Client: The target is a DUF3263 domain-containing protein: MAELTERDRAVLELEGRGWRTAGAKEQAIRQELGISATRYYQLLNALLDRAEALAHAPVLVNRLRRVRQQRREAR

The starting antibody Fv, numbered sequentially along each chain, is: VH: QVQLVQSGAEVKKPGASVKVSCKAFGYTSDVYIAHWVRQAPGQGLEWVGWISMLEDDSRYAQKFQGRVTMTRDTSISTAYMELSRLRSDDTAVYYCARIDVAHQGGFSSWGQGTMVTVSS VL: DIQMTQSPSSVSASVGDRVTIACQASQYVSSNLNWYQQRPGKAPQLLIYAASNLASGVPSRFSGSGSGTDFTLTINSLQPEDFATYYCQQTYSTPWTFGGGTKLEIK

The predicted pose of the binder on its target:
Amino acid sequence: MAELTERDRAVLELEGRGWRTAGAKEQAIRQELGISATRYYQLLNALLDRAEALAHAPVLVNRLRRVRQQRREAR
Amino acid sequence: QVQLVQSGAEVKKPGASVKVSCKAFGYTSDVYIAHWVRQAPGQGLEWVGWISMLEDDSRYAQKFQGRVTMTRDTSISTAYMELSRLRSDDTAVYYCARIDVAHQGGFSSWGQGTMVTVSS
Amino acid sequence: DIQMTQSPSSVSASVGDRVTIACQASQYVSSNLNWYQQRPGKAPQLLIYAASNLASGVPSRFSGSGSGTDFTLTINSLQPEDFATYYCQQTYSTPWTFGGGTKLEIK
């Protein structure tokens, strides 16, 4: 199993931070990670499928997996 | 720890350009963005802008738009800031700095600074 | 742009004193407020991030508080190495802006 990269951990760290607005979060993504919001969510979504991400941030990853599943089912 | 080492001091005439470099040493995979901040003698700190080391994207403070260009060479873990059409009020120490995401946008590492003096 | 106003601009104090420095934002900045220490001739160093969290290696005599627009840095029991200039910085909205600085001088 490949370990999480430093960017993978940074994505999880930023996601776990409390955000008041989507705009504030997207600004932080650009200013702290130097990537687009689109790229960020692609990385995050891929991380949610990895056992290493679950082991690193279990509460966050489990919550995000549930949200993703609910969205898939609501269609 | 990441260390940031900047190019040496520069003396320039009004109208010239200057290009300052900032090389990252150590654990360079932690350098996602290089920020630039300047400080005129005896004055406070002023944010100039940032460049992404990952996606070749940049953002400049409005007052520098059109005069500043930030570039990078990822093969040597180096960021550059070029300021053109220099004026005497551009005399300042120019710092590069990086954010650590664990410090939530705080500049956790700073270069030693590069003095740029603009005089006739 | 969000303007950051620090007060006082300078303060004289003795070793052992308690010093409080204020920083006021012109607009709401949540807790996206950092404090830096800068000794003469040196680059700034991160002291406090997110209004109240100590950066790694910073002594516990430093503390930060506040949210929204009004923030405070407190130094309990000043030490000789604390005589420096202190800057607040907001990272809520670009351009990121710094306060004008507070110079802490030995009395």

Consultant: All structures and binding outcomes here are computed predictions, and none comes from an experiment.

Client: How does heavy Y32F, in CDR-H1, fare?

Consultant: It scores above the starting design and becomes the parent, the best design so far, on which further edits are made. The start has no reliable pose, whereas heavy F32 settles against target E6, R7, A10 and L33. Removing the hydroxyl probably suits the nonpolar part of this patch.

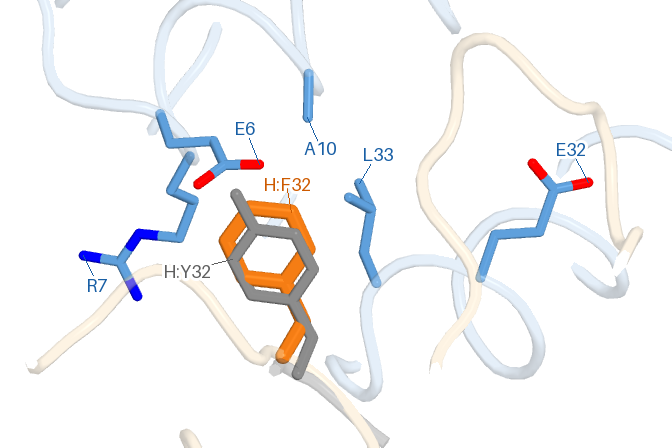
Heavy Y32F is shown with target E6, R7, A10 and L33, with the old side chain gray, the new one orange and the target blue. These views use one predicted model apiece and draw its polar contacts as dashes; the text follows the consensus of the predictions, so the two can differ.

Client: What about heavy E55S, in CDR-H2?

Consultant: Predicted affinity is far lower. The parent's heavy E55 rests against target I35, but with serine the antibody cannot be placed reliably. Serine may be too short to keep that contact.

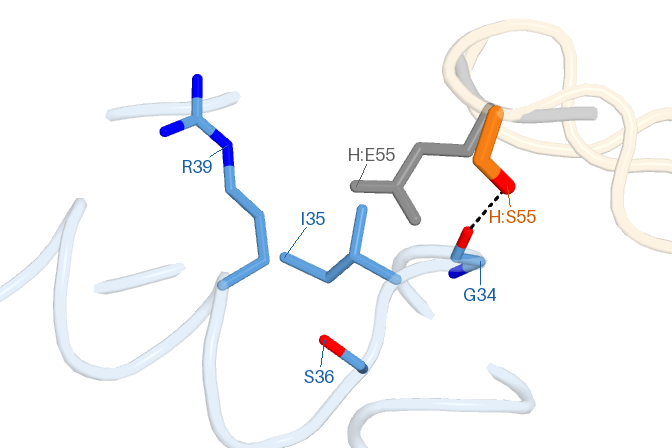
Heavy E55S is shown beside target I35, S36 and R39.

Client: And heavy E55I?

Consultant: This candidate also scores far below the parent, with no dependable pose. Although target I35 is hydrophobic, isoleucine is no substitute, which suggests that glutamate's reach or charge matters.

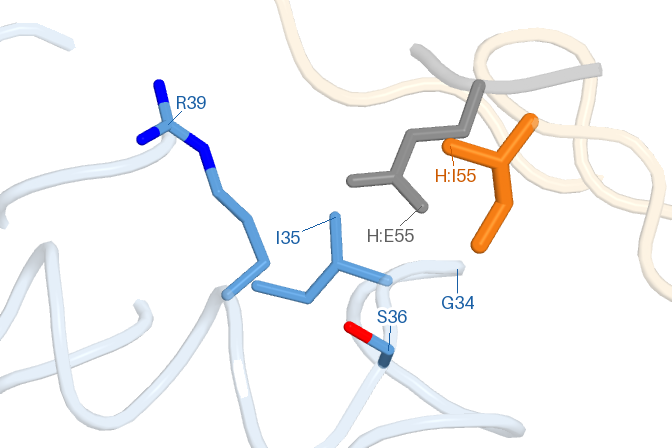
Heavy E55I appears with target I35, S36 and R39.

Client: What happens with heavy I33Y, W50S and G105E, one in each heavy CDR?

Consultant: They score far below the parent. There, heavy I33 lies along target Q31 to G34, heavy W50 leans on target R30, and heavy G105 grazes target E32. The candidate's pose is uncertain. Crowding, the lost aromatic ring or repulsion between acids could each contribute.

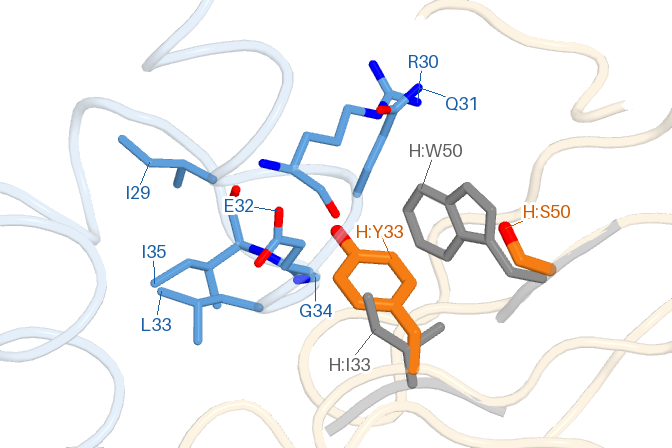
Heavy I33Y and W50S are laid onto the parent's pose beside target I29 to I35.

Client: How does heavy L54Q, in CDR-H2, compare?

Consultant: Predicted affinity is higher, making this the new parent. Leucine touches only target I35. Glutamine keeps that contact and hydrogen-bonds to target R7 and the backbone of target L33. Its amide seems to satisfy polar groups that leucine cannot.

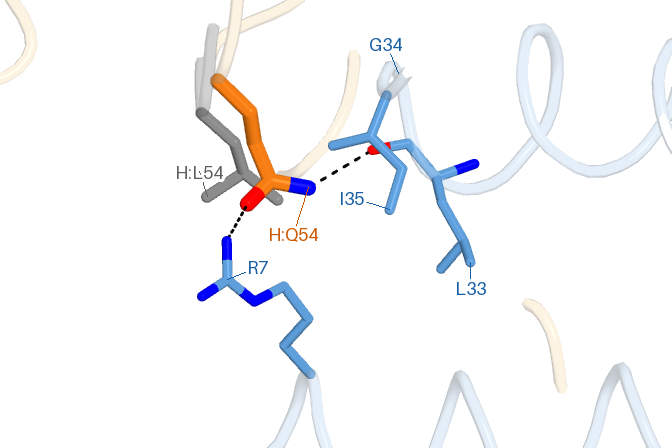
Heavy L54Q is shown among target R7, L33, G34 and I35.

Client: What does heavy V101L do in CDR-H3?

Consultant: It scores far below the parent. Heavy V101 nestles among target A10, E13, L14, E32 and L33, and its backbone hydrogen-bonds to target R17. Leucine gives no trustworthy pose, so the site may be too snug for a longer side chain.

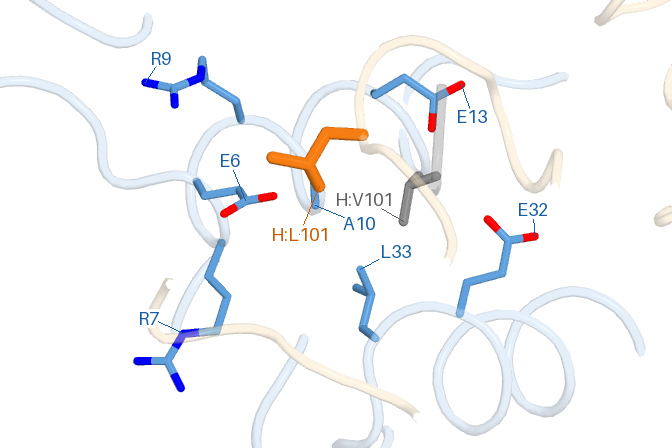
Heavy V101L appears with target A10, E13, E32 and L33.

Client: Suppose heavy F32Y comes with heavy A102S and Q104R in CDR-H3?

Consultant: Predicted affinity is much lower. Heavy Y32 gains a hydrogen bond to the target R7 backbone but leaves target A10, and heavy V101 loses target L14. Heavy S102, like alanine, only brushes target E13. Heavy R104 forms a salt bridge with target E13, yet keeps glutamine's contact with target R17, bringing positive charges together. The tyrosine reverses an earlier gain and is a plausible cause, though its share is not isolated.

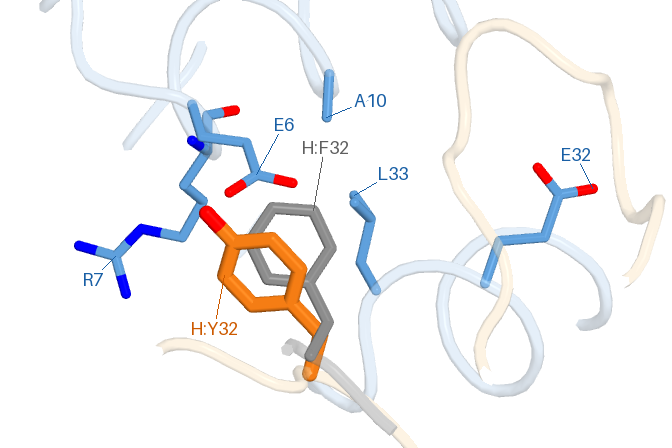
Heavy F32Y is shown against target E6, R7, A10 and L33.

Client: What about heavy F32N alone?

Consultant: It lands far below the parent. The ring's contacts with target E6, R7, A10 and L33 give way to an unresolved pose. Small, polar asparagine probably cannot cover that surface.

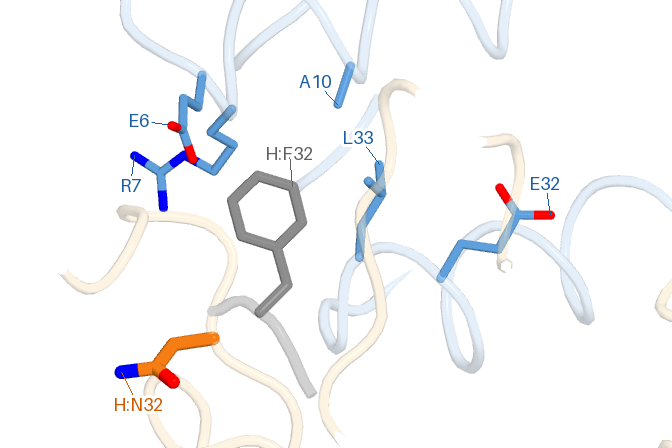
Heavy F32N appears beside target E6, R7, A10 and L33.

Client: And heavy F32M?

Consultant: Predicted affinity is lower, though the drop is smaller than with asparagine. Methionine keeps target R7 and L33 but loses E6 and A10. Heavy I33 also leaves target L33 and heavy D100 approaches the like-charged target E6, although heavy H35 gains a hydrogen bond to the target Q31 backbone. A flexible hydrophobic chain seems only a partial replacement for the ring.

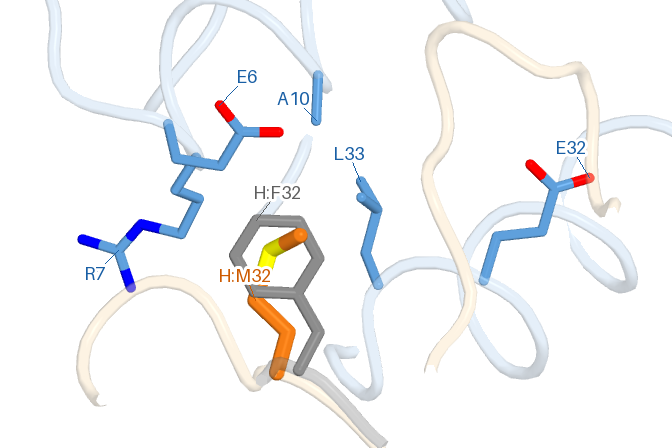
Heavy F32M is drawn with target E6, R7, A10 and L33.

Client: How about heavy F32W?

Consultant: It scores far below the parent, and the contacts do not explain why. Tryptophan meets the same target residues as phenylalanine, while heavy H35, heavy G105 and light Y28 gain hydrogen bonds. The larger ring may fit awkwardly, but that is conjecture.

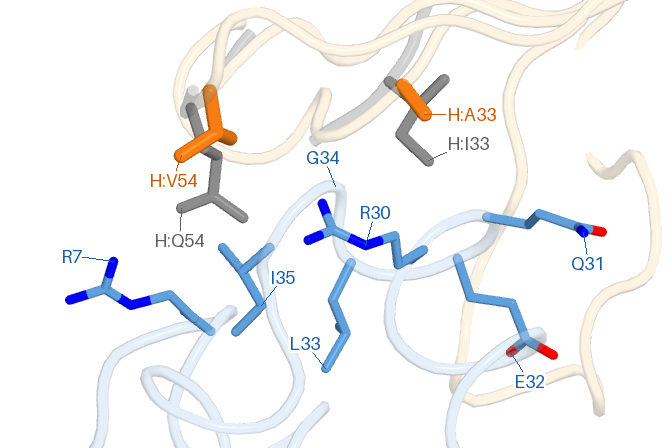
Heavy F32W is shown with target E6, R7, A10 and L33.

Client: What comes of heavy I33A, Q54V and Q104G together?

Consultant: The candidate scores below the parent. Heavy A33 merely skims target Q31, heavy V54 keeps target I35 without glutamine's hydrogen bonds, and heavy G104 only grazes target R17 and E32. Heavy F32 loses target A10, and heavy V101 loses target E13 and its bond to R17. New contacts with target Q31 and R20 apparently do not make up for the shortened side chains.

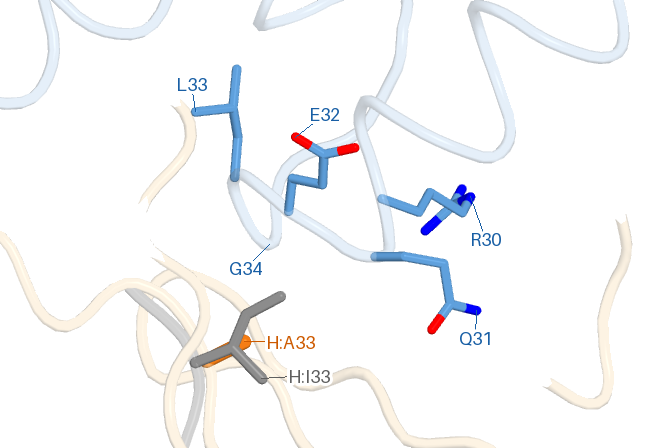
Heavy Q54V and I33A appear with target R7 and R30 to I35.

Client: And heavy I33A by itself?

Consultant: It scores about level with the parent, which stays. Isoleucine's contacts along target Q31 to G34 shrink to a faint touch on Q31, and heavy Q54 loses its bond to the target L33 backbone. Neighbors seem to compensate: heavy H35 and W50 engage target Q31, and heavy Q54 reaches target G34. The previous candidate's drop therefore probably involves its other edits.

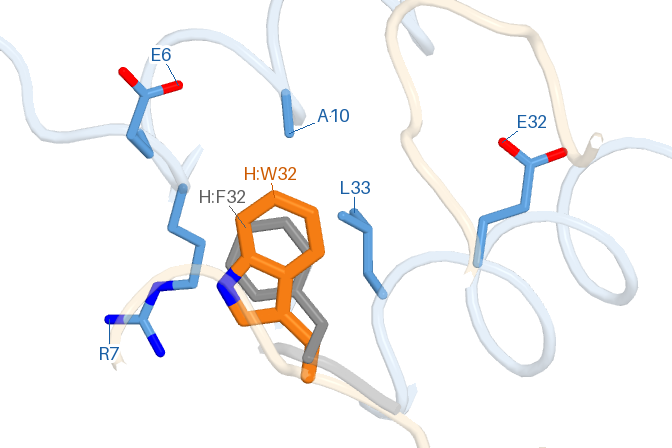
Heavy I33A is shown along target R30 to G34.

Client: What does heavy R98Q do, at the base of CDR-H3?

Consultant: Predicted affinity is lower. Heavy R98 forms a salt bridge with target E6, whereas glutamine makes no lasting contact. Losing that charge pair seems to outweigh new hydrogen bonds from heavy H35 and light W96 to target Q31.

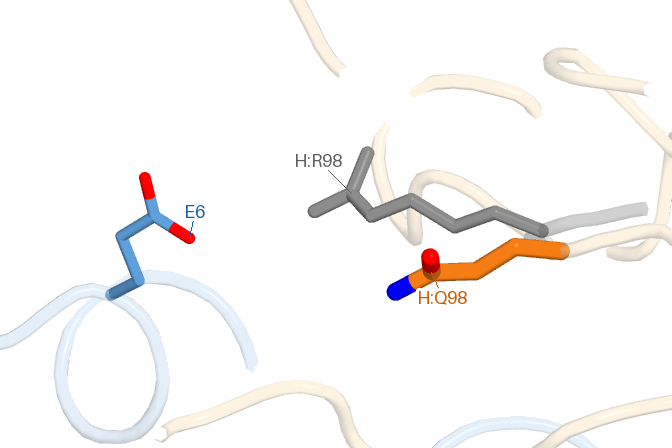
Heavy R98Q is drawn with target E6.

Client: How do heavy T28P, E55R and V101I fare, across the heavy CDRs?

Consultant: They score far below the parent, with no settled pose. In the parent, heavy T28 brushes target E6, heavy E55 touches target I35 and hydrogen-bonds to the target S36 backbone, and heavy V101 sits among helical target residues. Proline's rigidity, the reversed charge or isoleucine's extra bulk could be responsible.

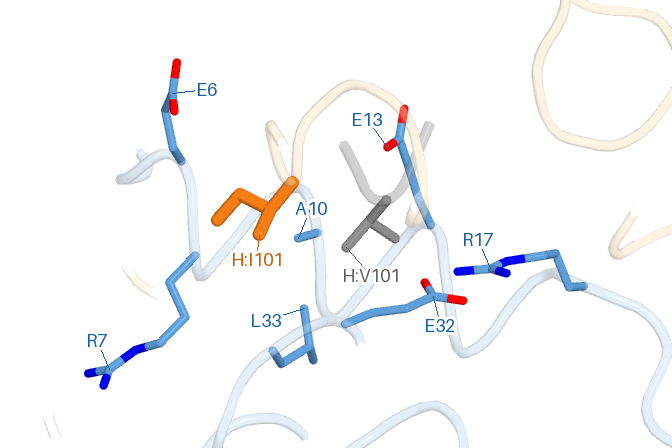
Heavy V101I appears among target A10, E13, R17, E32 and L33.

Client: What about heavy S52K and V101Y with light W96Y?

Consultant: Predicted affinity is far lower, and no convincing pose emerges. The parent's heavy S52, in CDR-H2, hydrogen-bonds to the target G34 backbone, and light W96, in CDR-L3, rests on target Q31. Lysine and tyrosine may overfill the spaces held by heavy S52 and V101, but the edits cannot be judged separately.

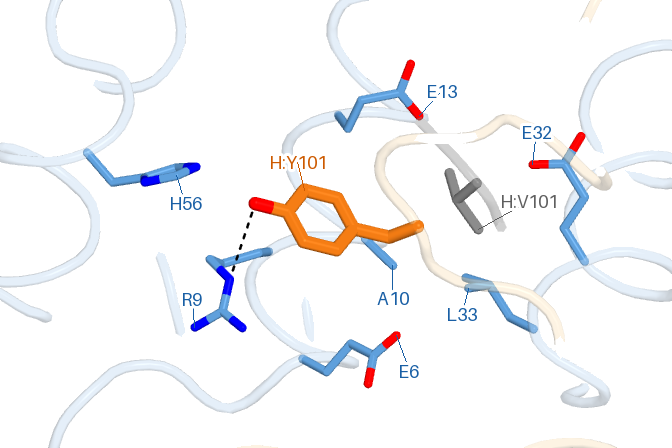
Heavy V101Y is shown with target A10, E13, E32 and L33.

Client: And heavy A102R and Q104H with light Y92D, in CDR-L3?

Consultant: This candidate scores above the parent and replaces it. Light Y92 has no persistent contact, whereas light D92 forms a salt bridge with target R20. Heavy R102 lies against target E13, which alanine hardly reaches, and heavy H104 keeps the contact with target R17. Light Y28 also meets target R20 and heavy H35 and W50 engage target Q31, while heavy I33 leaves target L33. Better charge matching is a plausible reason, but no single edit can take the credit.

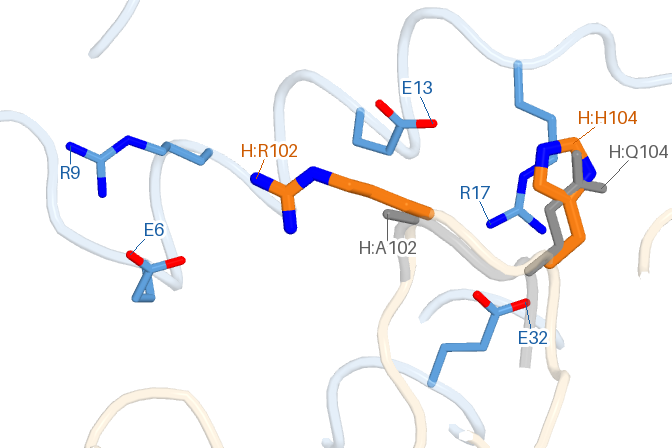
Heavy Q104H and A102R appear near target E13, R17 and E32.

Client: What does heavy H104D do?

Consultant: It scores far below the new parent. Aspartate keeps histidine's contact with target R17 and adds a salt bridge to it, so the contacts do not account for the drop. The nearby acids, target E13 and E32, may disfavor another negative charge.

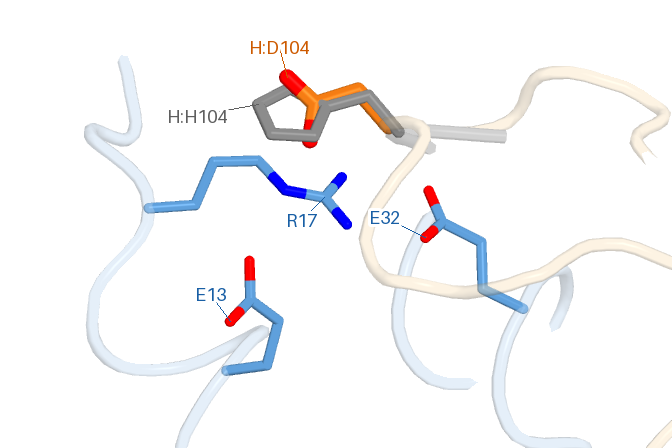
Heavy H104D is drawn with target E13, R17 and E32.

Client: How do heavy Q54L, R102A and H104Q compare?

Consultant: Predicted affinity is far lower with these starting residues restored. Heavy L54 keeps target I35 but loses the hydrogen bonds to target R7 and L33. Heavy A102 and Q104 still touch target E13 and R17 respectively, light Y28 leaves target R20, and heavy R98 regains a salt bridge to target E6 that the parent lacks. The lost hydrogen bonds probably contribute, and keeping light D92 does not offset the reversions.

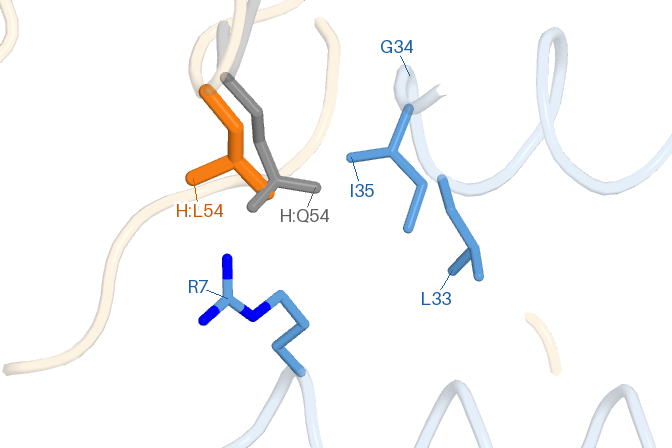
Heavy Q54L is shown beside target R7, L33, G34 and I35.

Client: Which design is best overall?

Consultant: The one carrying heavy Y32F, L54Q, A102R and Q104H with light Y92D. It scores far above the start, and its interface is predicted with moderate confidence. Its sequence is: VH: QVQLVQSGAEVKKPGASVKVSCKAFGYTSDVFIAHWVRQAPGQGLEWVGWISMQEDDSRYAQKFQGRVTMTRDTSISTAYMELSRLRSDDTAVYYCARIDVRHHGGFSSWGQGTMVTVSS VL: DIQMTQSPSSVSASVGDRVTIACQASQYVSSNLNWYQQRPGKAPQLLIYAASNLASGVPSRFSGSGSGTDFTLTINSLQPEDFATYYCQQTDSTPWTFGGGTKLEIK

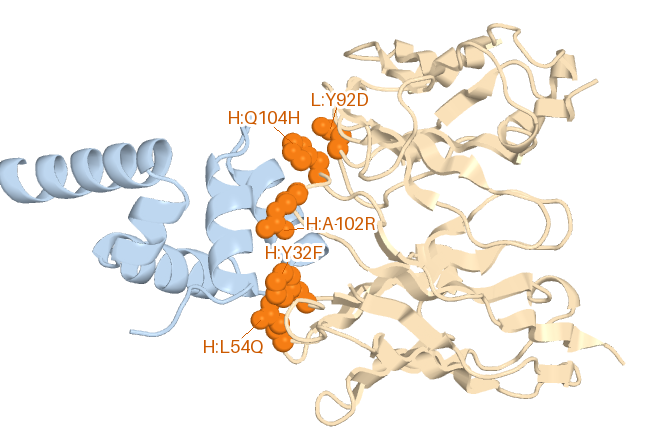
The whole final complex is shown with the target pale blue, the binder pale orange and side chains that differ from the start as orange spheres.

Client: What does this target want from a binder?

Consultant: The predictions favor a closely fitted hydrophobic center around target A10 and L33, with phenylalanine at heavy 32 and valine at heavy 101. Beside it, they favor polar side chains along target L33 to S36, whose backbone hydrogen-bonds with heavy S52, Q54 and E55. Heavy W50 and light W96 cover target Q31, though neither is edited alone, and heavy 33 tolerates alanine.

Around the edge, the best model pairs acids with arginines: heavy E55 with target R39, heavy D57 with target R30, and light D92 with target R20. Heavy R102 and H104 meet target E13 and R17, and are favored as a group with light D92.

The predictions argue against larger, more polar or more flexible replacements for heavy F32, extra bulk at heavy 101, serine or isoleucine at heavy 55, glutamine at heavy 98 and aspartate at heavy 104. An added hydrogen bond or salt bridge does not by itself ensure higher predicted affinity.